The starting design is a 118-residue nanobody that sits against the helices and N-terminal loop of its target, a co-chaperone DjlA N-terminal domain-containing protein from Maribacter.

Target sequence: MEFNLAEKLAIVKMIYSMVYADGVVHKGEINEVSKLMNVIDFDSNHIQFAQNIEKQQSVAILQEMTQEKKIALTRILEDIAKADGFVHEKETELLNSLYTALEV

Starting nanobody sequence: EVQLQASGGGLVQPGGSLRLSCAASGIVSRISNMSWYRQAPGKQREVVATITRGGIAIYQDSVEGRFTISRDMAKNTVYLQMNSLKPEDTAVYFCNAATRGDITLNYWGQGTQVTVSS

Co-folded model of the target and the binder:
């Protein structure tokens, strides 16, 4: 399973939006972002490029993915959250919104 | 198989404009997004702009407001309108097409030189 550039940018935008949603960044969330970037093979030089997407645009990009890519994304996010041994409310809200928006 | 033919580069003065074109041929129905990258001498290739099949355009900070990416789906062609060019925009510009599907394939055009002389 390999995400293309636009898909990777949209994924990173979504996770950064979640991390900064309440103005408080936890150390565990920084680690989760780093793990996500490694899993999807994201070029760290493109972090600012991802920030230039609006949140609604990121959702639209992800909705264009195949169903298998949509399921794979939610699985990756679930595995990262479980590996940290704690699931924050923000992570649960992100996953639920993705289930709804991606129809998975 | 997707083939990309890039054109439109050249020499311009600072503040000038150029329009790059990249025509896609082959199995174009599989293309998800198209992008422009550039590579200046001695530097790594960097993404400049990308446009999705749905028309969402994303720009690098250094070009936002000056460059416009657009796509003609009927001609399977992507354009990069470059306005207010600066010497730091000097590079070889490459177009890229990425496929949709579970496995992403990337296709690259030949580079086209853009030179902005001071």
């Amino acid at each position: 399973m390999e995400f293309n550039l636009a898909e990777k940018l949209a994924i990173v935008k979504m996770i950064y939006s979640m991390v900064y949603a309440d103005g408080v960044v936890h150390k565990g969330e920084i680690n989760e972002v780093s793990k996500l970037m490694n899993v999807i093979d994201f070029d760290s030089n493109h972090i600012q490029f991802a920030q230039n997407i609006e949140k609604q645009q990121s959702v639209a990009i992800l909705q264009e993915m195949t169903q298998e890519k949509k399921i794979a994304l939610t699985r990756i996010l679930e595995d990262i959250a479980k590996a940290d041994g704690f699931v924050h409310e923000k992570e649960t809200e992100l996953l639920n919104s993705l289930y709804t928006a991606l129809e998975v | 198989e997707v083939q990309l033919q890039a054109s439109g580069g050249g020499l311009v003065q600072p503040g000038g404009s150029l329009r790059l074109s990249c025509a896609a041929s082959g199995i174009v129905s599989r293309i998800s997004n198209m992008s422009w990258y550039r590579q200046a001498p001695g530097k790594q290739r960097e993404v400049v702009a990308t446009i999705t099949r749905g028309g969402i355009a994303i720009y690098q900070d250094s070009v936002e407001g000056r460059f416009t990416i657009s796509r003609d789906m009927a001609k399977n062609t992507v354009y990069l309108q470059m306005n207010s060019l600066k010497p730091e925009d000097t590079a070889v510009y490459f177009c890229n097409a990425a496929t949709r599907g579970d496995i992403t394939l990337n296709y690259w055009g030949q580079g086209t030189q853009v030179t902005v002389s001071s």

None of these binders has been made or assayed, and all structures and binding effects are computed. Numbering is sequential along each chain and follows no antibody scheme.

The nanobody's CDR3 runs along target residues M1 to N4 and reaches T66, E68 and K69, while CDR1 meets target N4 and A6. CDR2 and nearby framework residues cover target positions from H46 to E64, including the hydrophobic F49, I53 and I61. Each design below mutates the best design so far and is judged against it.

The first design carries D102P in CDR3. The aspartate rests against target M1 and the like-charged E68, hydrogen-bonds to T66, and pairs backbone to backbone with E2. D102P is expected to leave binding about as it is. Proline keeps the packing and the backbone bond but gives up the bond to T66, a loss that may be minor or offset by reduced charge repulsion. The mutation is not kept.

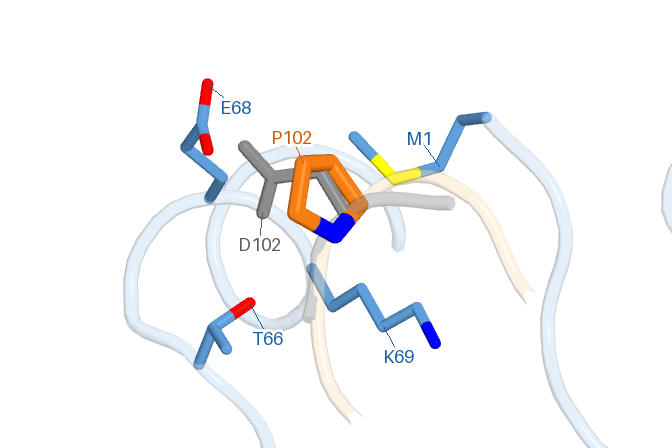
D102P, with the old side chain in gray, the new one in orange, and target M1, T66, E68 and K69 in blue. Dashes in these pictures mark polar contacts in a single prediction; a bond that most other predictions lack is treated as absent in the text.

T99V alters a CDR3 threonine that only grazes target N4. One would expect this variant to bind more weakly than the starting design. It cannot be placed reliably on the target, so its contacts are unknown. Valine has nearly the shape of threonine, which suggests that the hydroxyl matters, perhaps in organizing the loop. Threonine stays.

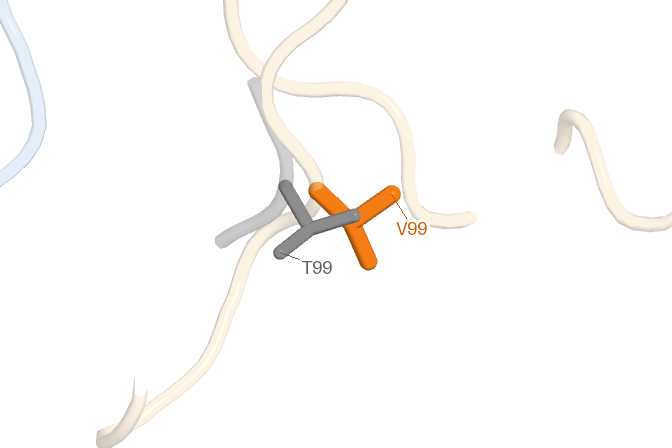
T99V, with no target residue near enough to be drawn.

T50W+Y59G changes two CDR2 residues: T50 lies against target F49, and the backbone of Y59 hydrogen-bonds to target N52. Predicted binding under this pair is severely impaired, and no dependable pose emerges. Tryptophan may crowd the interface, or glycine may loosen the strand that faces N52. The effects cannot be separated, and both mutations are dropped.

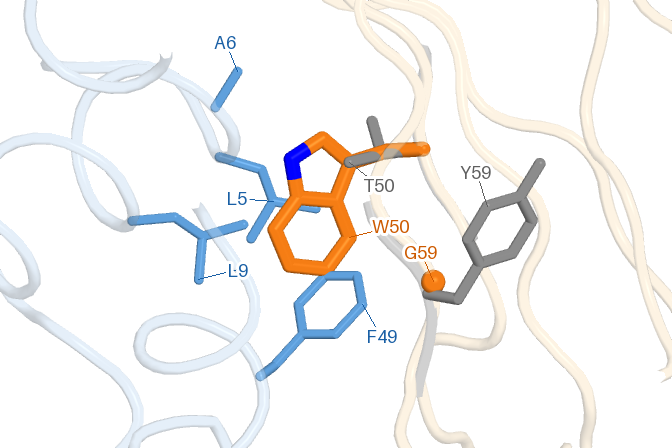
T50W+Y59G laid onto the earlier design's pose, with target L5, A6, L9 and F49.

G101D adds a side chain to a CDR3 glycine whose backbone hydrogen-bonds to target K69. In a word, the prediction is better. Aspartate makes the same backbone bond and no new contact, so the contacts do not explain the gain. It may restrict the flexible loop, or its charge may be attracted to the lysine. G101D is carried forward.

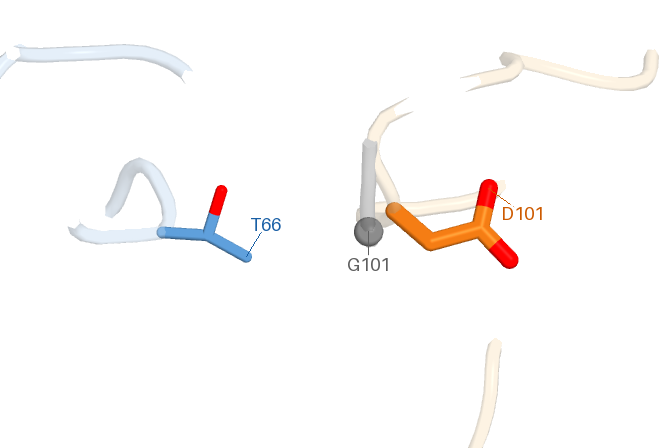
G101D beside target T66.

T52R+T104F replaces two threonines. T52 in CDR2 touches target I61, while T104 in CDR3 lies against target E2 and N4 and hydrogen-bonds to K69 and the E2 backbone. The computed verdict is a large loss, with no trustworthy placement of the binder. Both new side chains are much larger, and either could overfill a closely fitted site. Neither is retained.

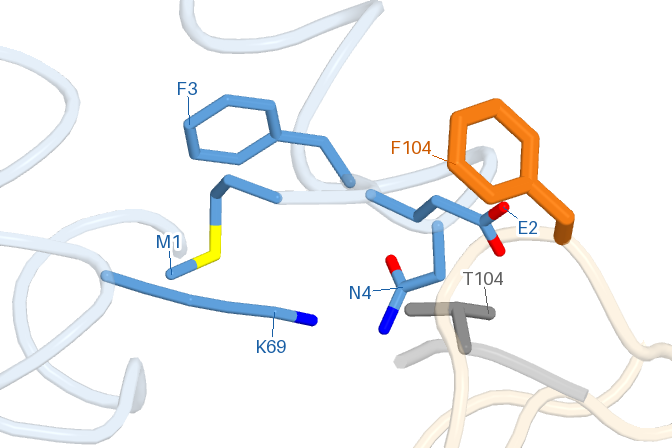
T104F laid onto the earlier design's pose, with target M1, E2, F3, N4 and K69.

In I58Q+D102M, the CDR2 isoleucine being replaced covers target F49 and I53, and the CDR3 aspartate contacts target M1, E2, T66 and E68. With these mutations, the modelled complex seems far more loosely bound, and its arrangement is uncertain. Since position 102 tolerates proline, suspicion falls on placing polar glutamine over a hydrophobic patch, although methionine could contribute. The pair is discarded.

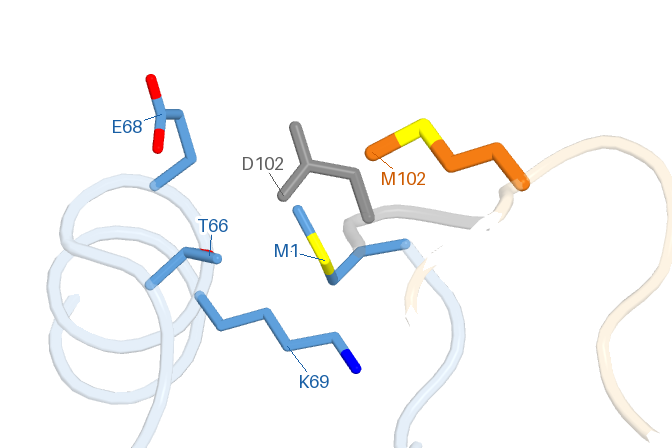
D102M superposed on the earlier design's pose, with target M1, T66, E68 and K69.

T104V exchanges a hydroxyl for a methyl group in the threonine that lies against target E2 and N4 and hydrogen-bonds to E2 and K69. The mutation is expected to improve binding. Valine loses the bond to K69, but bonds to E2 through its own backbone and extends its packing to target F3. Elsewhere, binder T52 gains a hydrogen bond to target E64, and binder D102 loses its bond to target T66 and its packing against E68. A compact nonpolar group probably fits the target's N-terminal loop more snugly. T104V joins G101D in the best design so far.

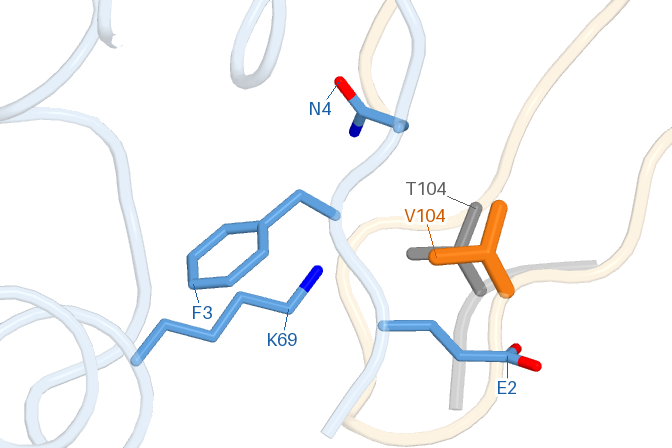
T104V with target E2, F3, N4 and K69.

S32V+A98M involves two neighbors of target N4: S32 in CDR1 hydrogen-bonds to it, and A98 in CDR3 just brushes it. One would expect the variant to bind much more weakly than the best design so far. No convincing pose is found. The missing hydroxyl or the extra bulk at either position could be responsible, and neither mutation is adopted.

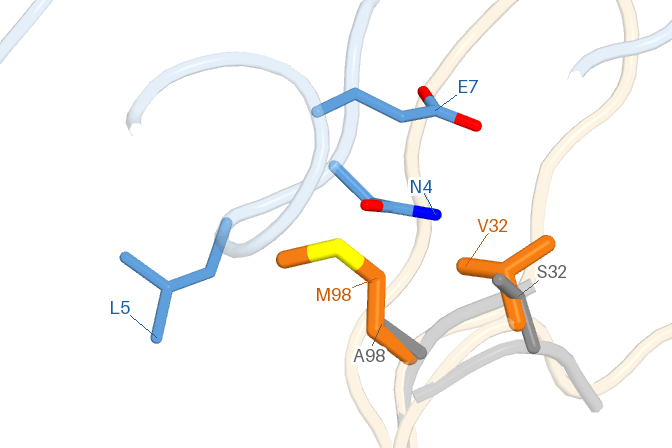
S32V+A98M laid onto the earlier design's pose, with target N4, L5 and E7.

R100K keeps a positive charge in CDR3. The arginine hydrogen-bonds to the backbone of target E64, leans on T66, and bonds to K69 through its own backbone. Binding under R100K is predicted to be impaired. Lysine retains only the bond to K69, and the bond between binder T52 and target E64 also disappears. Charge alone thus appears insufficient, and the reach and hydrogen-bond donors of the guanidinium group probably matter. Arginine remains.

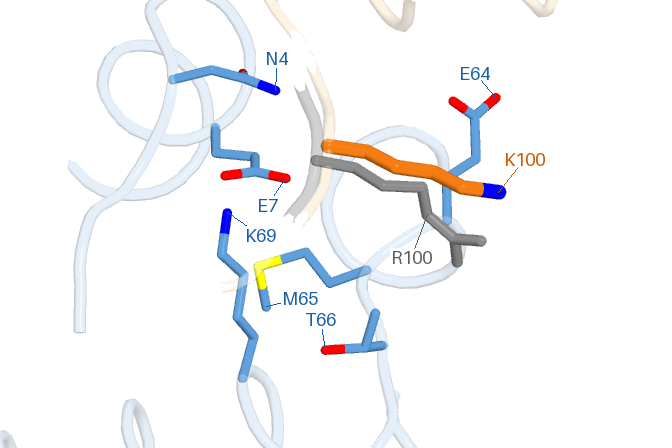
R100K with target N4, E7, E64, M65, T66 and K69.

T52W enlarges the CDR2 threonine that touches target I61 and hydrogen-bonds to E64. Put briefly, the prediction is much worse. Tryptophan spreads over target A6, A60, I61 and E64, while binder Q60 gains contact with target F49 and binder D102 regains its bond to target T66. However, the hydrogen bonds from binder positions 52 and 54 to E64 are lost, as are the links from binder N33 to target N4 and from binder I56 to target A60. The ring seems to pry CDR2 out of position, and T52W is rejected.

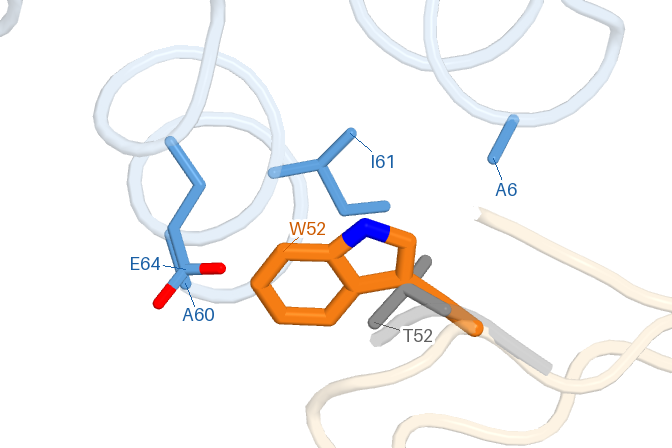
T52W with target A6, A60, I61 and E64.

D102A shortens the aspartate, which now touches target M1 and pairs with the E2 backbone. The predicted effect on binding is essentially no change. Alanine preserves both contacts, as proline does, suggesting that this position works mainly through its backbone and needs no carboxylate. The best design so far keeps D102.

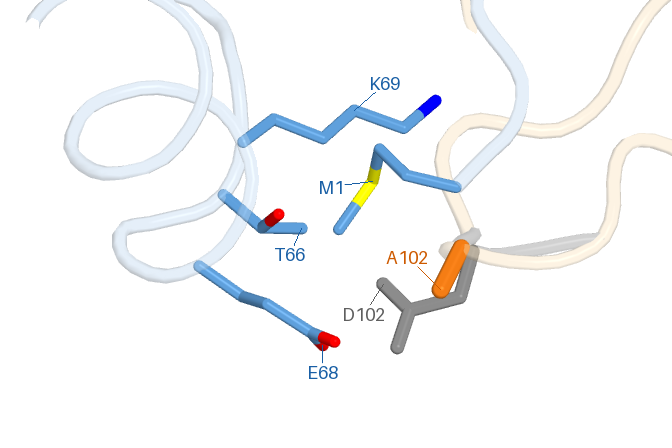
D102A with target M1, T66, E68 and K69.

D101P+V104Y alters CDR3 at D101, whose backbone bonds to target K69, and at V104, which lies along target E2, F3 and N4. With this pair, the computed complex seems much more loosely bound and has no well-defined geometry. Proline could distort the loop, and tyrosine may be too large for the space that valine fills. Both are set aside.

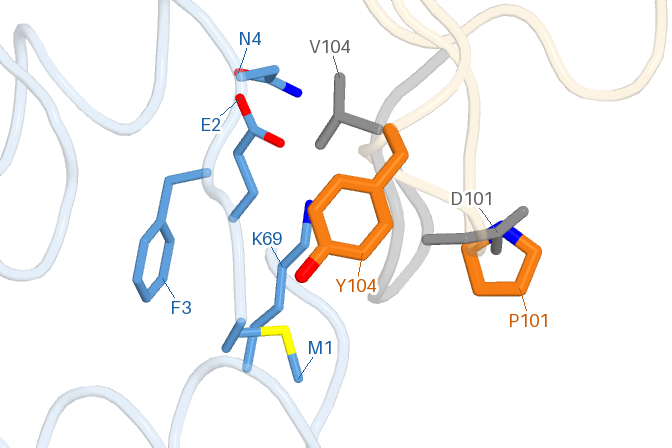
D101P+V104Y with target M1, E2, F3, N4 and K69.

S32G+G54K removes the CDR1 serine that hydrogen-bonds to target N4 and replaces the CDR2 glycine whose backbone bonds to target E64. The pair is expected to strengthen binding. G32 scarcely reaches N4, whereas K54 keeps the backbone bond and also lies against E64. That glutamate gains packing from binder T52 and a backbone bond from binder R53, although binder N33 loses its bond to N4 and binder R100 its contact with target T66. A lysine beside an acidic residue is plausibly favorable, and glycine may let the binder settle differently, but neither can be credited alone. Both are carried forward.

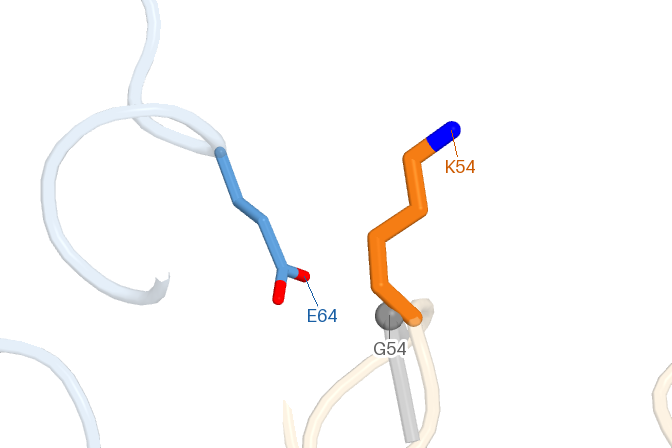
G54K beside target E64.

R53Y+K54W substitutes aromatic residues for two basic ones in CDR2. Both originals bond to target E64 through their backbones, and K54 also rests against it. One would expect this variant to bind far more weakly than the best design so far. Its position on the target is unresolved. Lost positive charge near the glutamate and added bulk are both plausible causes, and the pair is not taken up.

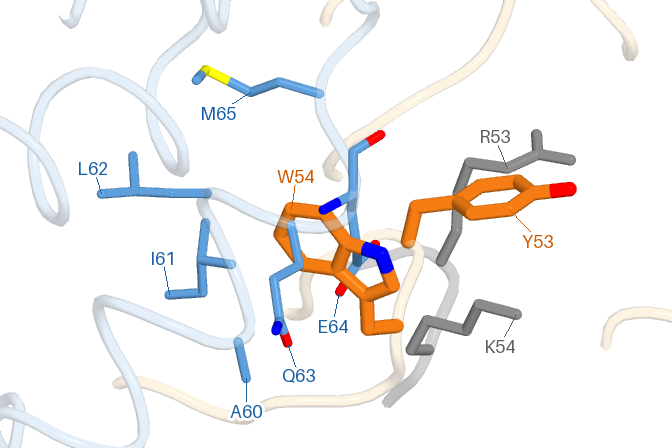
R53Y+K54W laid onto the earlier design's pose, with target residues A60 through M65.

T50I+T99P replaces T50 in CDR2, now against target L5, and T99 in CDR3, whose backbone now bonds to target N4. Modelled binding under these mutations is greatly impaired, and no reliable contacts can be read. Proline constrains the backbone and, like the earlier valine, lacks a hydroxyl, while isoleucine may crowd position 50. Either could account for the loss, and both threonines stay.

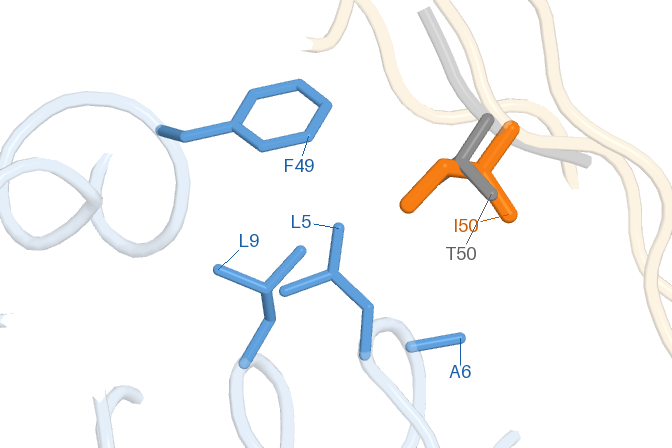
T50I with target L5, A6, L9 and F49.

L105V trims a CDR3 leucine that has no consistent contact with the target. In a word, the predicted effect is neutral. Valine makes no lasting contact either, so this modest change probably falls outside the working interface. Leucine is kept.

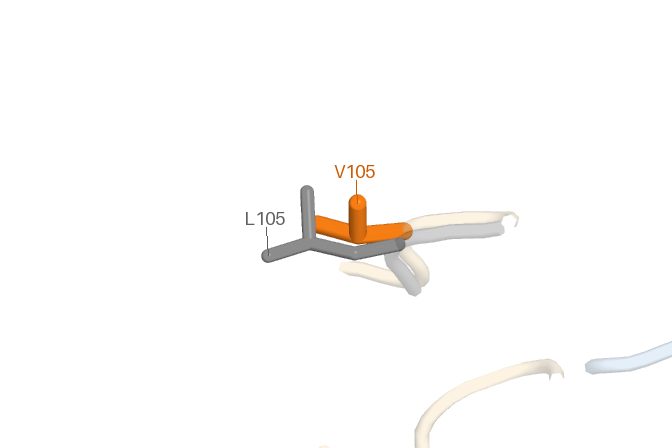
L105V, with no target residue close enough to show.

G32N restores a side chain to the CDR1 glycine that lightly touches target N4. The computed verdict is a large loss. Asparagine hydrogen-bonds to N4, and binder V47 picks up target L5, but target E64 loses its packing with binder T52 and its backbone bonds from binder R53 and K54. The larger residue may tilt the nanobody, gaining a local bond at the expense of the CDR2 hold on E64. Glycine stays.

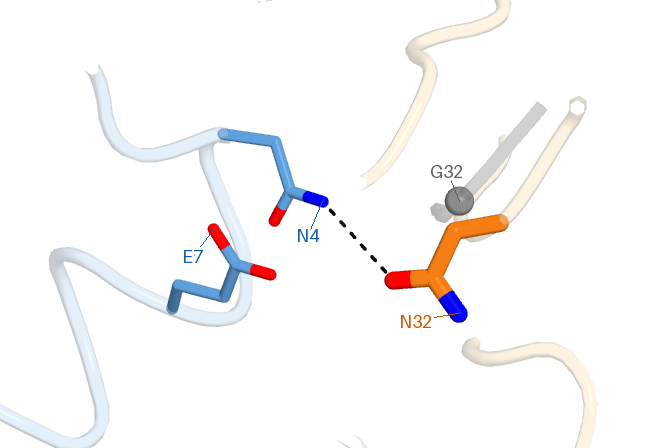
G32N with target N4 and E7.

N33D puts a negative charge on the CDR1 residue that rests against target A6. With N33D, the modelled complex seems about as tightly bound as before. Aspartate contacts target N4 and A6 and hydrogen-bonds to the backbones of L5 and A6. The cost of stripping water from a carboxylate may cancel the value of these bonds. The mutation is not carried forward.

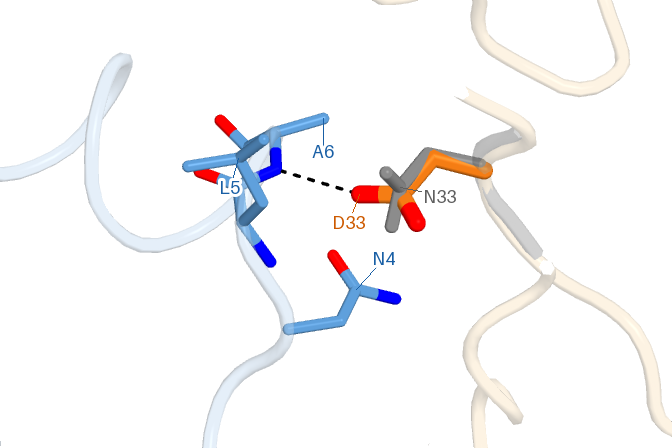
N33D with target N4, L5 and A6.

V104R replaces the CDR3 valine that lies along target E2, F3 and N4 and bonds to E2 through its backbone. The mutation is expected to weaken binding sharply, and it yields no credible pose. Although E2 is acidic, arginine is probably too long for this site and may be repelled by target K69. Valine is retained.

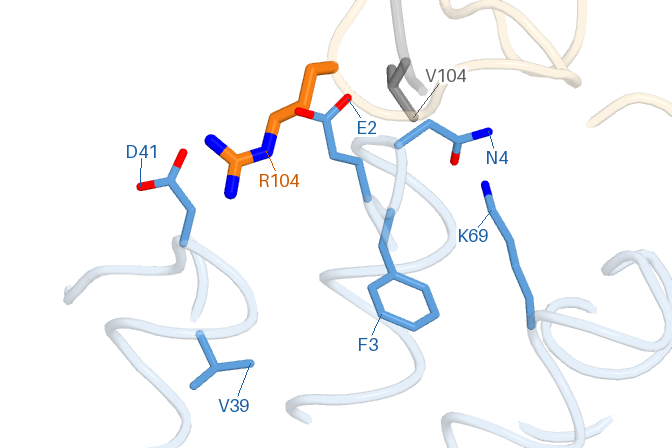
V104R laid onto the earlier design's pose, with target E2, F3, N4, V39, D41 and K69.

The best design overall is S32G+G54K+G101D+T104V. It is predicted to bind far better than the starting nanobody, and its interface is modelled with confidence.

Final sequence: EVQLQASGGGLVQPGGSLRLSCAASGIVSRIGNMSWYRQAPGKQREVVATITRKGIAIYQDSVEGRFTISRDMAKNTVYLQMNSLKPEDTAVYFCNAATRDDIVLNYWGQGTQVTVSS

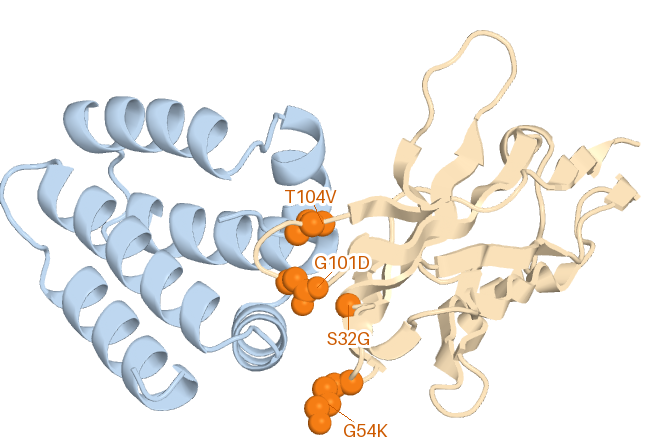
The whole final complex, with the target in pale blue, the binder in pale orange, and side chains that differ from the start as orange spheres.

Taken together, the predictions favor a binder that holds both the target's N-terminal loop and the region from E64 to K69. CDR3 does much of this through backbone hydrogen bonds, from position 99 to target N4, from 102 and 104 to E2, and from 100 and 101 to K69. Its preferred side chains are threonine at 99, arginine at 100, aspartate at 101 and a compact, nonpolar valine at 104. Positions 102 and 105, like 33 in CDR1, tolerate the single substitutions tried.

In CDR2, the predictions favor a small threonine at 52 and basic residues at 53 and 54, all gathered around target E64, together with glycine at 32 in CDR1. Binder V47, T50, I56 and I58 cover the hydrophobic surface formed by target L5, F49, I53 and I61, while binder Y59 and D61 hydrogen-bond to target N52. The predictions argue against bulky side chains at 52 and 104 and against asparagine at 32. Less firmly, because the evidence comes from paired mutations, they also disfavor larger residues at 50, aromatics at 53 and 54, a polar residue at 58, and proline at 99 or 101. New contacts are not expected to help when they come at the cost of the hydrogen bonds to target E64.